# Fitting a nanobody to a transporter associated domain

This site asks a binder to satisfy exposed backbone polar groups while covering the nonpolar surface beside them. It lies on a transporter associated domain-containing protein from Micromonosporaceae, where a helix and proline-bearing loops meet a strand carrying both charged and aliphatic side chains. All structures and outcomes here were computed, so they are plausible predictions that no measurement has confirmed.

Target sequence: MVRETDGALLLPGDFPLHDLPDVGVRLTFPLPRDYTTVAGLVLAGLGRLPTGPGDTVRLPGLTVEVVEVADRAVRRVRLRGPAAQC

Starting nanobody: EVQLVESGGGLVQAGGSLRLSCAASGFSISDYYLYWYRQAPGKEREWVAAIPSERLILYADSVKGRFTISRDNSKNTVYLQMNSLKPEDTAVYYCNVISKTRGLDYDEYWGQGTQVTVSS

The predicted pose of the binder on its target:
Amino acid sequence: MVRETDGALLLPGDFPLHDLPDVGVRLTFPLPRDYTTVAGLVLAGLGRLPTGPGDTVRLPGLTVEVVEVADRAVRRVRLRGPAAQC
Amino acid sequence: EVQLVESGGGLVQAGGSLRLSCAASGFSISDYYLYWYRQAPGKEREWVAAIPSERLILYADSVKGRFTISRDNSKNTVYLQMNSLKPEDTAVYYCNVISKTRGLDYDEYWGQGTQVTVSS
């Protein structure tokens, strides 16, 4: 977990959604039970496979930007917005 | 010219139902993230429901199970079906759309709002 200078939070794609409170992320919506990782939530929000860095999902209180894709998997993301502030 | 026009608000008794519509013109809603917000007098605007994709539909805890967001691309319209209404649902309801883009640049549009008043 890395907090960037503009306040964005950098996470690995396999970061467990249930662990988000441990890094100060508080979602304003209940999680659908079908998704367990940040990458899974991103793919659901995109509604498609990732095309590369810069793909962005806008969720209530949270913007998730894809930073790294490898082997068609989301490897790293950047979180922004009120939900991602400590 | 881009426009979002909400309709379907009004006065309703507690326990009743209303269906809000948000008709879009000047763009296709299929290219946008779709949201409903509401704002009660003296309070901050709060998020109610969203459709980020066909695979992900989200609701605020306060409305889950009572409200249903949907869309009809052929009519370029977003809906909010509100059932089991409570006085605390009284607010101006706004539809909001945000373009699906790469990076942090985006277009965002808001409607003028429609009043919903729930009496006890």

Numbering is sequential along each chain and follows no antibody scheme. Initially, the binder's CDR1 lay along target Thr56 to Pro60, its CDR2 met the target helix around Ala44 and the loop around Pro32, and its CDR3 reached target Gly54 and Asp55. Each variant was made from and compared with the reference, the best design up to that point.

## 1. Tyr35 to Arg

Changing binder Tyr35 to Arg in CDR1 was predicted to impair binding severely. The tyrosine had hydrogen-bonded to the backbone of target Arg58 and rested against Pro60, whereas the variant could not be placed reliably. Losing the ring and bringing a positive charge near a target arginine may both have mattered.

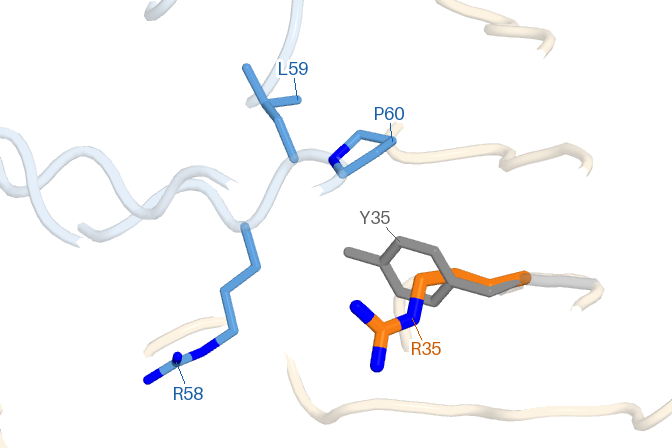
Binder Tyr35 to Arg is laid onto the earlier pose, with the old side chain gray, the new one orange and target Arg58, Leu59 and Pro60 blue. Here and below, any dashes link polar atoms that lie close in one sampled model; the discussion ignores those that don't recur across predictions.

## 2. Arg55 to Glu

Binder Arg55 to Glu, in CDR2, ranked about level with the reference and was not kept. Both residues bonded to the target's Tyr35 through their own backbone, which probably explains why reversing the charge mattered so little.

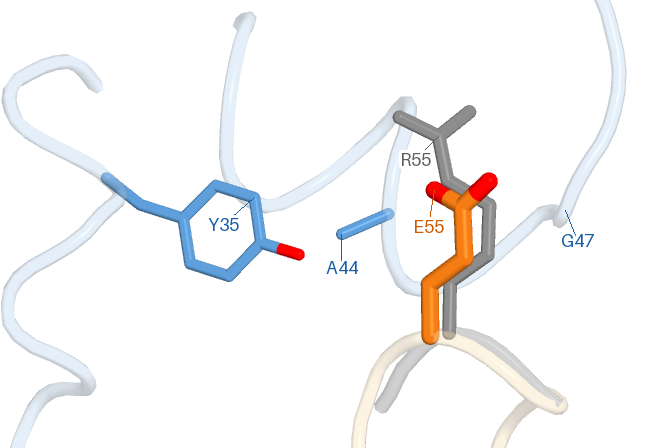
Binder Arg55 to Glu is shown with target Tyr35, Ala44 and Gly47.

## 3. Leu104 to Phe

In the binder's CDR3, Leu104 to Phe was expected to make little difference. Phenylalanine lay against target Arg80 as leucine had, although a hydrogen bond from its backbone to target Arg58 was now missing. Leucine stayed.

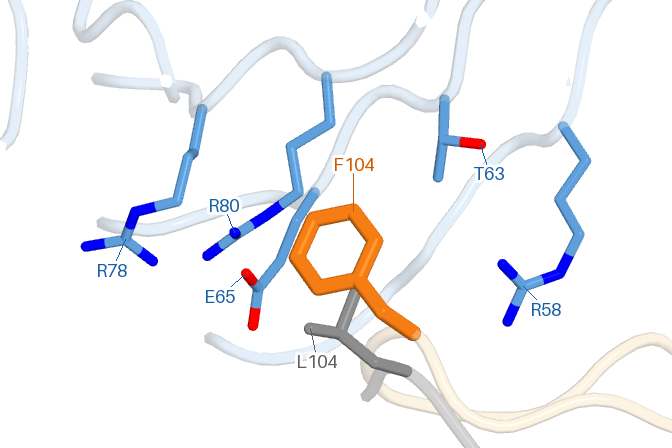
Binder Leu104 to Phe appears with target residues including Arg58 and Arg80.

## 4. Tyr33 to Asn

Binder Tyr33 to Asn, in CDR1, left the ranking essentially unchanged. Tyrosine had bonded to the backbone of target Thr56 and covered Val57 and Arg58; asparagine only grazed Arg58. Binder Tyr35 and Arg55 lost interactions too, so the contacts do not explain the tolerance. The edit was dropped.

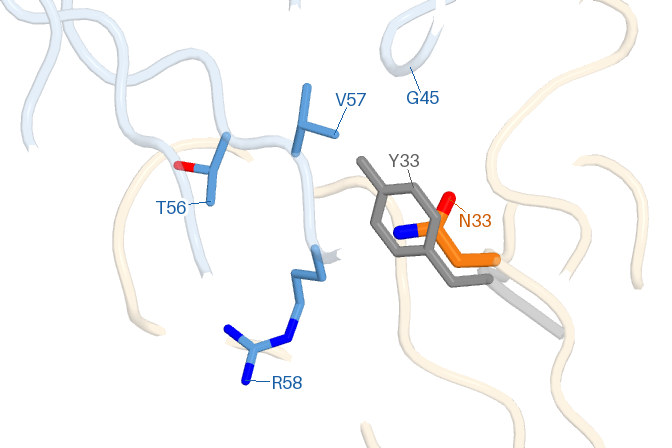
Binder Tyr33 to Asn is drawn with target Gly45, Thr56, Val57 and Arg58.

## 5. Tyr59 to Arg

With Tyr59 changed to Arg in the binder's CDR2, predicted binding was much the same. Tyrosine had merely brushed target Phe29 and Pro30, and arginine brushed only Pro30, as befits a peripheral position. Binder Ala50 gained contact with target Pro60, but the reference stood.

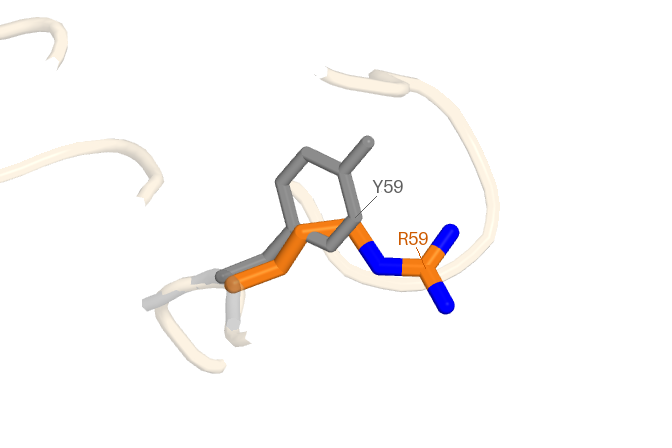
Binder Tyr59 to Arg is shown with no target residue near enough to draw.

## 6. Ser53 to Asp and Leu104 to Met

Pairing binder Ser53 to Asp with Leu104 to Met was expected to hurt badly. No dependable pose emerged. In CDR2, Ser53 had bonded to the backbone of target Ala44, presumably donating to the carbonyl, which a carboxylate cannot do. Position 104 had tolerated phenylalanine, making aspartate the likelier cause, though neither edit was isolated.

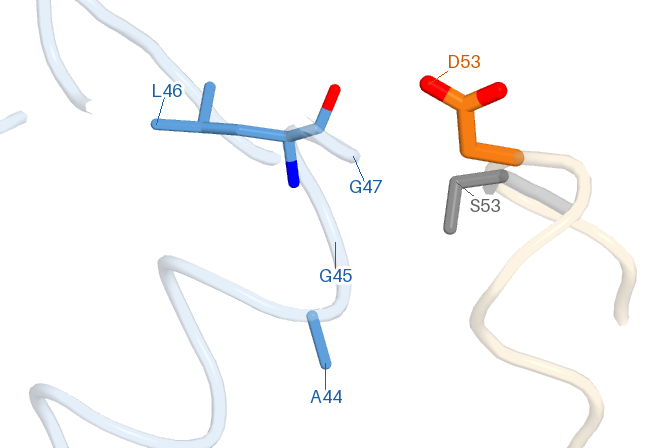
Binder Ser53 to Asp appears with target Ala44, Gly45, Leu46 and Gly47.

## 7. Tyr33 to Gln and Leu56 to Tyr

Together, binder Tyr33 to Gln and Leu56 to Tyr were predicted to improve binding, and both entered the reference. Gln33 kept the old contacts with the target strand and added a hydrogen bond to the backbone of target Arg58. In CDR2, Tyr56 still covered target Pro32, Leu41 and Ala44, but also reached Leu59 and bonded to the Pro30 backbone.

Nearby contacts shifted, with binder Tyr35 leaving target Pro60 and bonding to the Leu59 backbone. Better pairing with the target's main chain plausibly helped, but neither edit can take the credit alone.

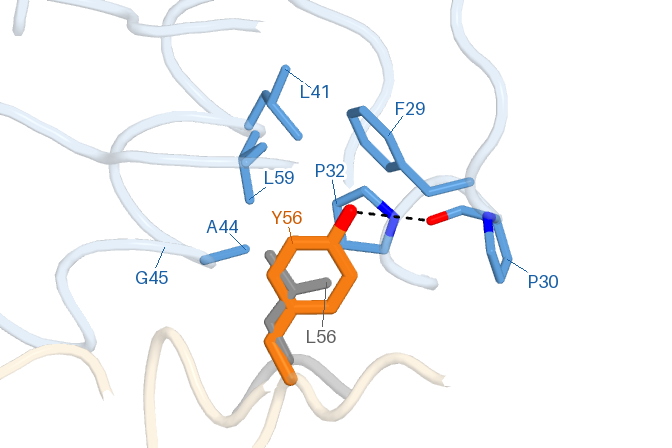
Binder Leu56 to Tyr is shown with target residues including Pro30, Pro32, Leu41, Ala44 and Leu59.

## 8. Tyr35 to Lys and Thr101 to Arg

The binder carrying Tyr35 to Lys and Thr101 to Arg ranked far worse. Its placement was uncertain. Tyr35 had bonded to the backbone of target Arg58 and Leu59, while Thr101 in CDR3 had only skimmed the target. The result echoed arginine at binder position 35, although the second edit may have contributed.

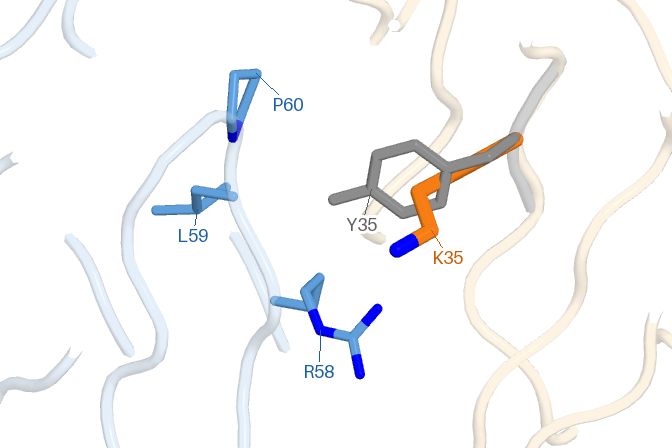
Binder Tyr35 to Lys is overlaid on the earlier pose beside target Arg58, Leu59 and Pro60.

## 9. Tyr35 to Trp

Binder Tyr35 to Trp was predicted to improve binding greatly and was carried forward. Tryptophan gave up tyrosine's hydrogen bonds to the target backbone but spread across target Arg58, Leu59 and Pro60. The broad indole apparently more than repaid that loss, even though binder Tyr56 slipped away from target Leu59.

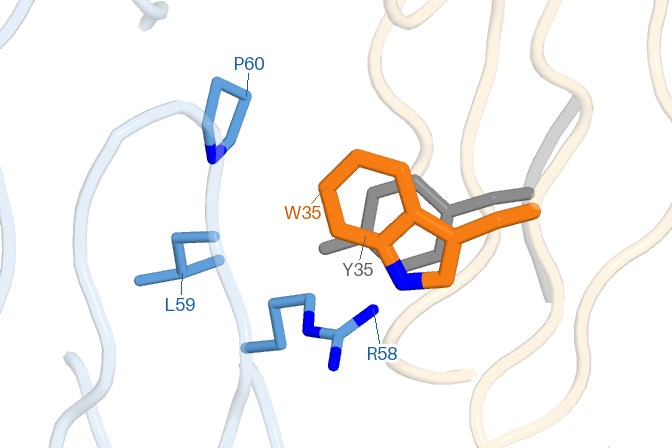
Binder Tyr35 to Trp is drawn with target Arg58, Leu59 and Pro60.

## 10. Ser53 to Tyr

Changing binder Ser53 to Tyr was expected to hurt severely. Serine had bonded to the backbone of target Ala44, and the variant found no convincing pose. Tyrosine also has a hydroxyl, but its ring probably cannot fit so close to the helix.

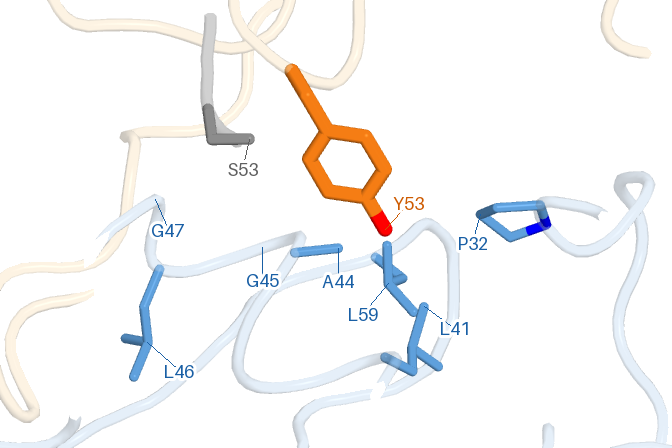
Binder Ser53 to Tyr appears with target residues including Leu41, Ala44 and Gly45.

## 11. Tyr56 to Lys and Tyr106 to Gln

Binder Tyr56 to Lys combined with Tyr106 to Gln ranked far worse. The complex could not be modelled with confidence. Tyr56 had covered target Phe29, Pro32, Leu41 and Ala44, a nonpolar patch likely to suit lysine poorly. However, Tyr106 in CDR3 had leaned on target Thr56, so either loss could have counted.

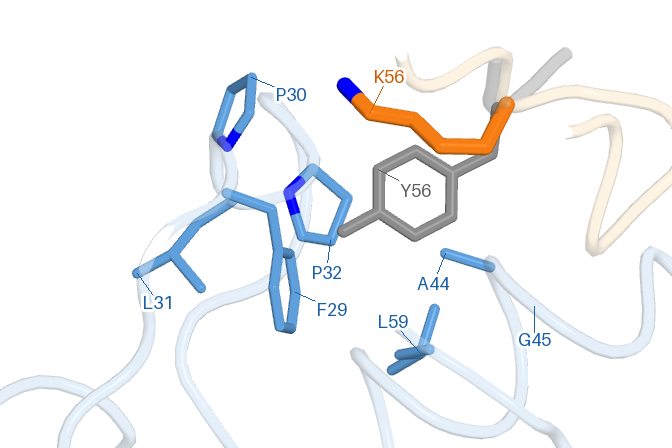
Binder Tyr56 to Lys is laid onto the earlier pose with target residues including Phe29, Pro30, Pro32 and Ala44.

## 12. Pro52 to Ile

In the binder's CDR2, Pro52 to Ile was expected to help, and it joined the reference. Isoleucine touched target Gly45 and Leu59 just as proline had. Elsewhere, binder Asp31 gained a salt bridge to target Arg48, binder Tyr56 regained target Leu59, and binder Lys100 bonded to the backbone of target Gly45. Binder Gln33 lost its bond to target Thr56. Replacing the rigid proline may have let the loops settle differently.

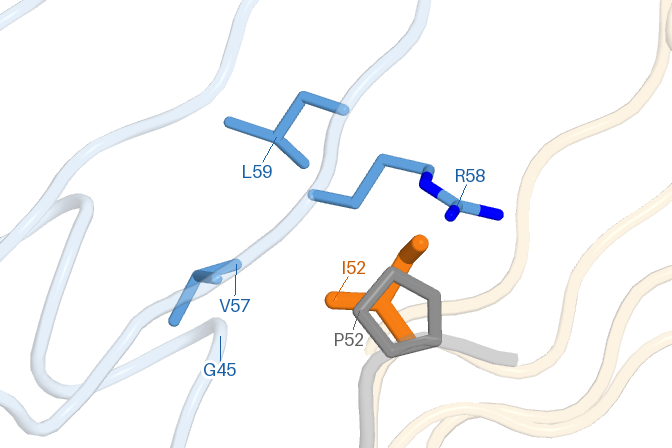
Binder Pro52 to Ile is shown with target Gly45, Val57, Arg58 and Leu59.

## 13. Ser53 to Arg

Binder Ser53 to Arg was predicted to impair binding sharply. With the hydroxyl that bonded to target Ala44 gone, no reliable pose remained. Acidic, aromatic and basic replacements had now fared alike, the first in a paired edit, suggesting a need for serine's small size and bonding geometry.

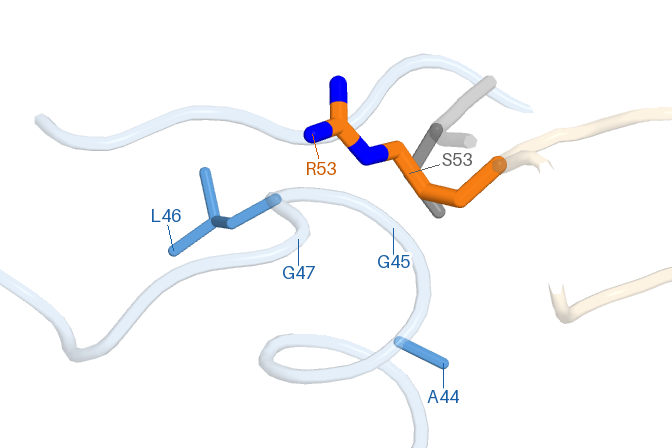
Binder Ser53 to Arg is drawn with target Ala44, Gly45, Leu46 and Gly47.

## 14. Trp35 to Met

With binder Trp35 changed to Met, the variant ranked far worse. Methionine made no persistent contact where the indole had covered target Arg58 to Pro60, and binder Tyr37 and Asn96 lost their hydrogen bonds to target Arg58. Hydrophobicity alone seemed insufficient without a broad, rigid face.

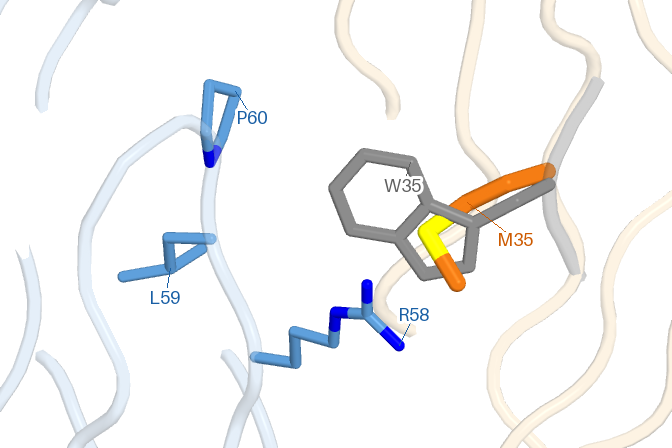
Binder Trp35 to Met appears with target Arg58, Leu59 and Pro60.

## 15. Gln33 to Lys and Ile52 to Val

Binder Gln33 to Lys and Ile52 to Val were jointly expected to hurt a great deal. The variant had no trustworthy placement. Lysine would put a positive charge by target Arg58, whose backbone glutamine had bonded, while valine would offer less surface to target Gly45 and Leu59. Their effects could not be separated.

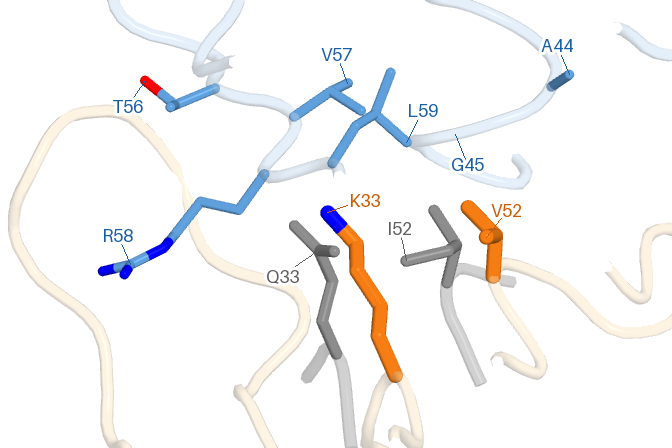
Binder Gln33 to Lys and Ile52 to Val are shown with target Ala44, Gly45 and Thr56 through Leu59.

## 16. Trp35 to Phe and Arg102 to Lys

Combining binder Trp35 to Phe with Arg102 to Lys was predicted to impair binding. Phenylalanine retained target Arg58 but no longer reached Leu59 or Pro60. In CDR3, lysine kept contact with target Gly54 and lost the bonds to Pro53 and Asp55. Binder Tyr37 and Lys100 also lost hydrogen bonds. Both edits thinned the interface, so both may have contributed.

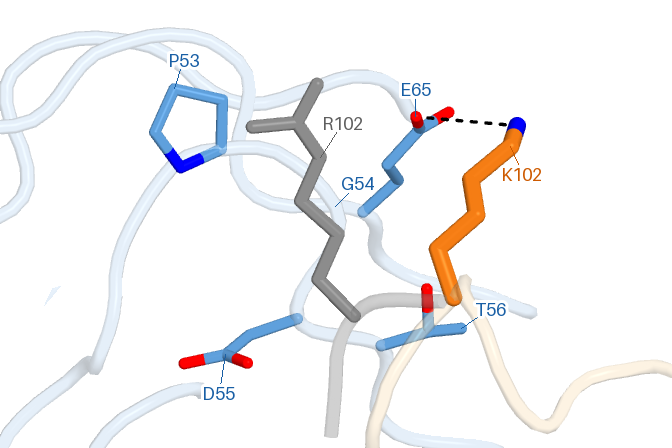
Binder Arg102 to Lys is drawn with target residues including Pro53, Gly54 and Asp55.

## 17. Tyr56 to Leu

Returning binder Tyr56 to Leu ranked worse. Leucine touched only target Pro32, giving up Leu41, Ala44, Leu59 and the bond to the Pro30 backbone, although binder Ser53 gained contact with target Gly45. This single edit supported tyrosine's value in the current reference, probably through its reach and its hydroxyl.

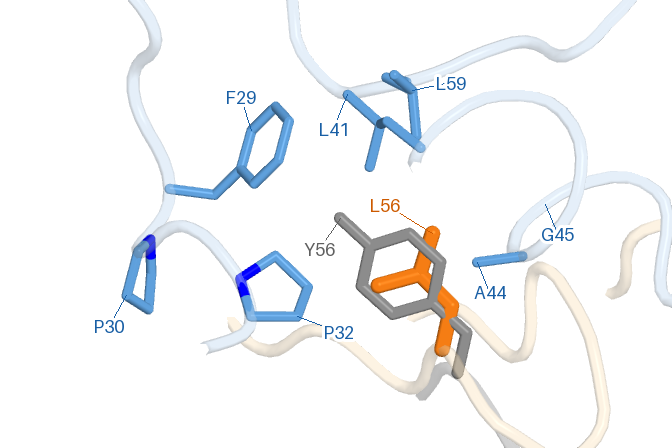
Binder Tyr56 to Leu appears with target residues including Pro30, Pro32, Leu41, Ala44 and Leu59.

## What this target wants from a binder

The best design was variant 12, carrying Tyr33 to Gln, Tyr35 to Trp, Pro52 to Ile and Leu56 to Tyr. It ranked far better than the start, and its interface was predicted with confidence.

Final sequence: EVQLVESGGGLVQAGGSLRLSCAASGFSISDYQLWWYRQAPGKEREWVAAIISERYILYADSVKGRFTISRDNSKNTVYLQMNSLKPEDTAVYYCNVISKTRGLDYDEYWGQGTQVTVSS

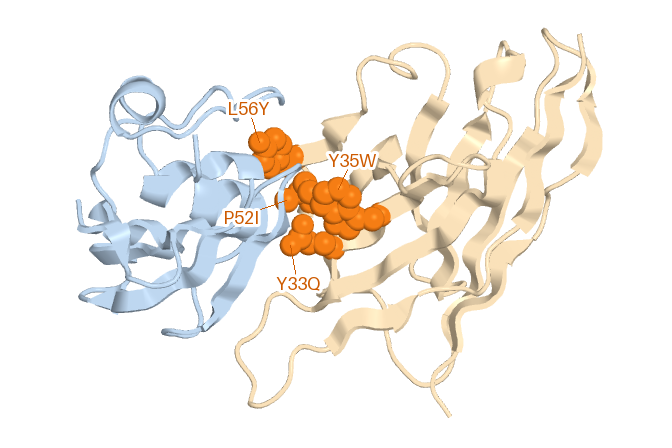
The whole final complex shows the target in pale blue, the binder in pale orange and the side chains that differ from the start as orange spheres.

The predictions favor aromatic packing flanked by hydrogen bonds to the target's backbone. Binder position 35 did best with tryptophan across target Arg58 to Pro60, and binder position 56 with tyrosine covering the nonpolar patch while bonding to target Pro30. On the binder, they also favor a small serine at 53 against the helix, isoleucine over proline at 52 and, less certainly, glutamine at 33 along the strand.

Polar contacts surrounded this core, though their individual worth was untested. Binder Tyr37, Asn96 and Glu108 engaged target Arg58, binder Asp31 and Thr101 engaged target Arg48, and binder Lys100 and Arg102 bonded to the target backbone.

The predictions argue against positive or flexible side chains at binder position 35, larger ones at 53, and giving up the tyrosine at 56. The single edits at binder positions 55, 59 and 104 changed little, making those the likeliest places to tolerate variation.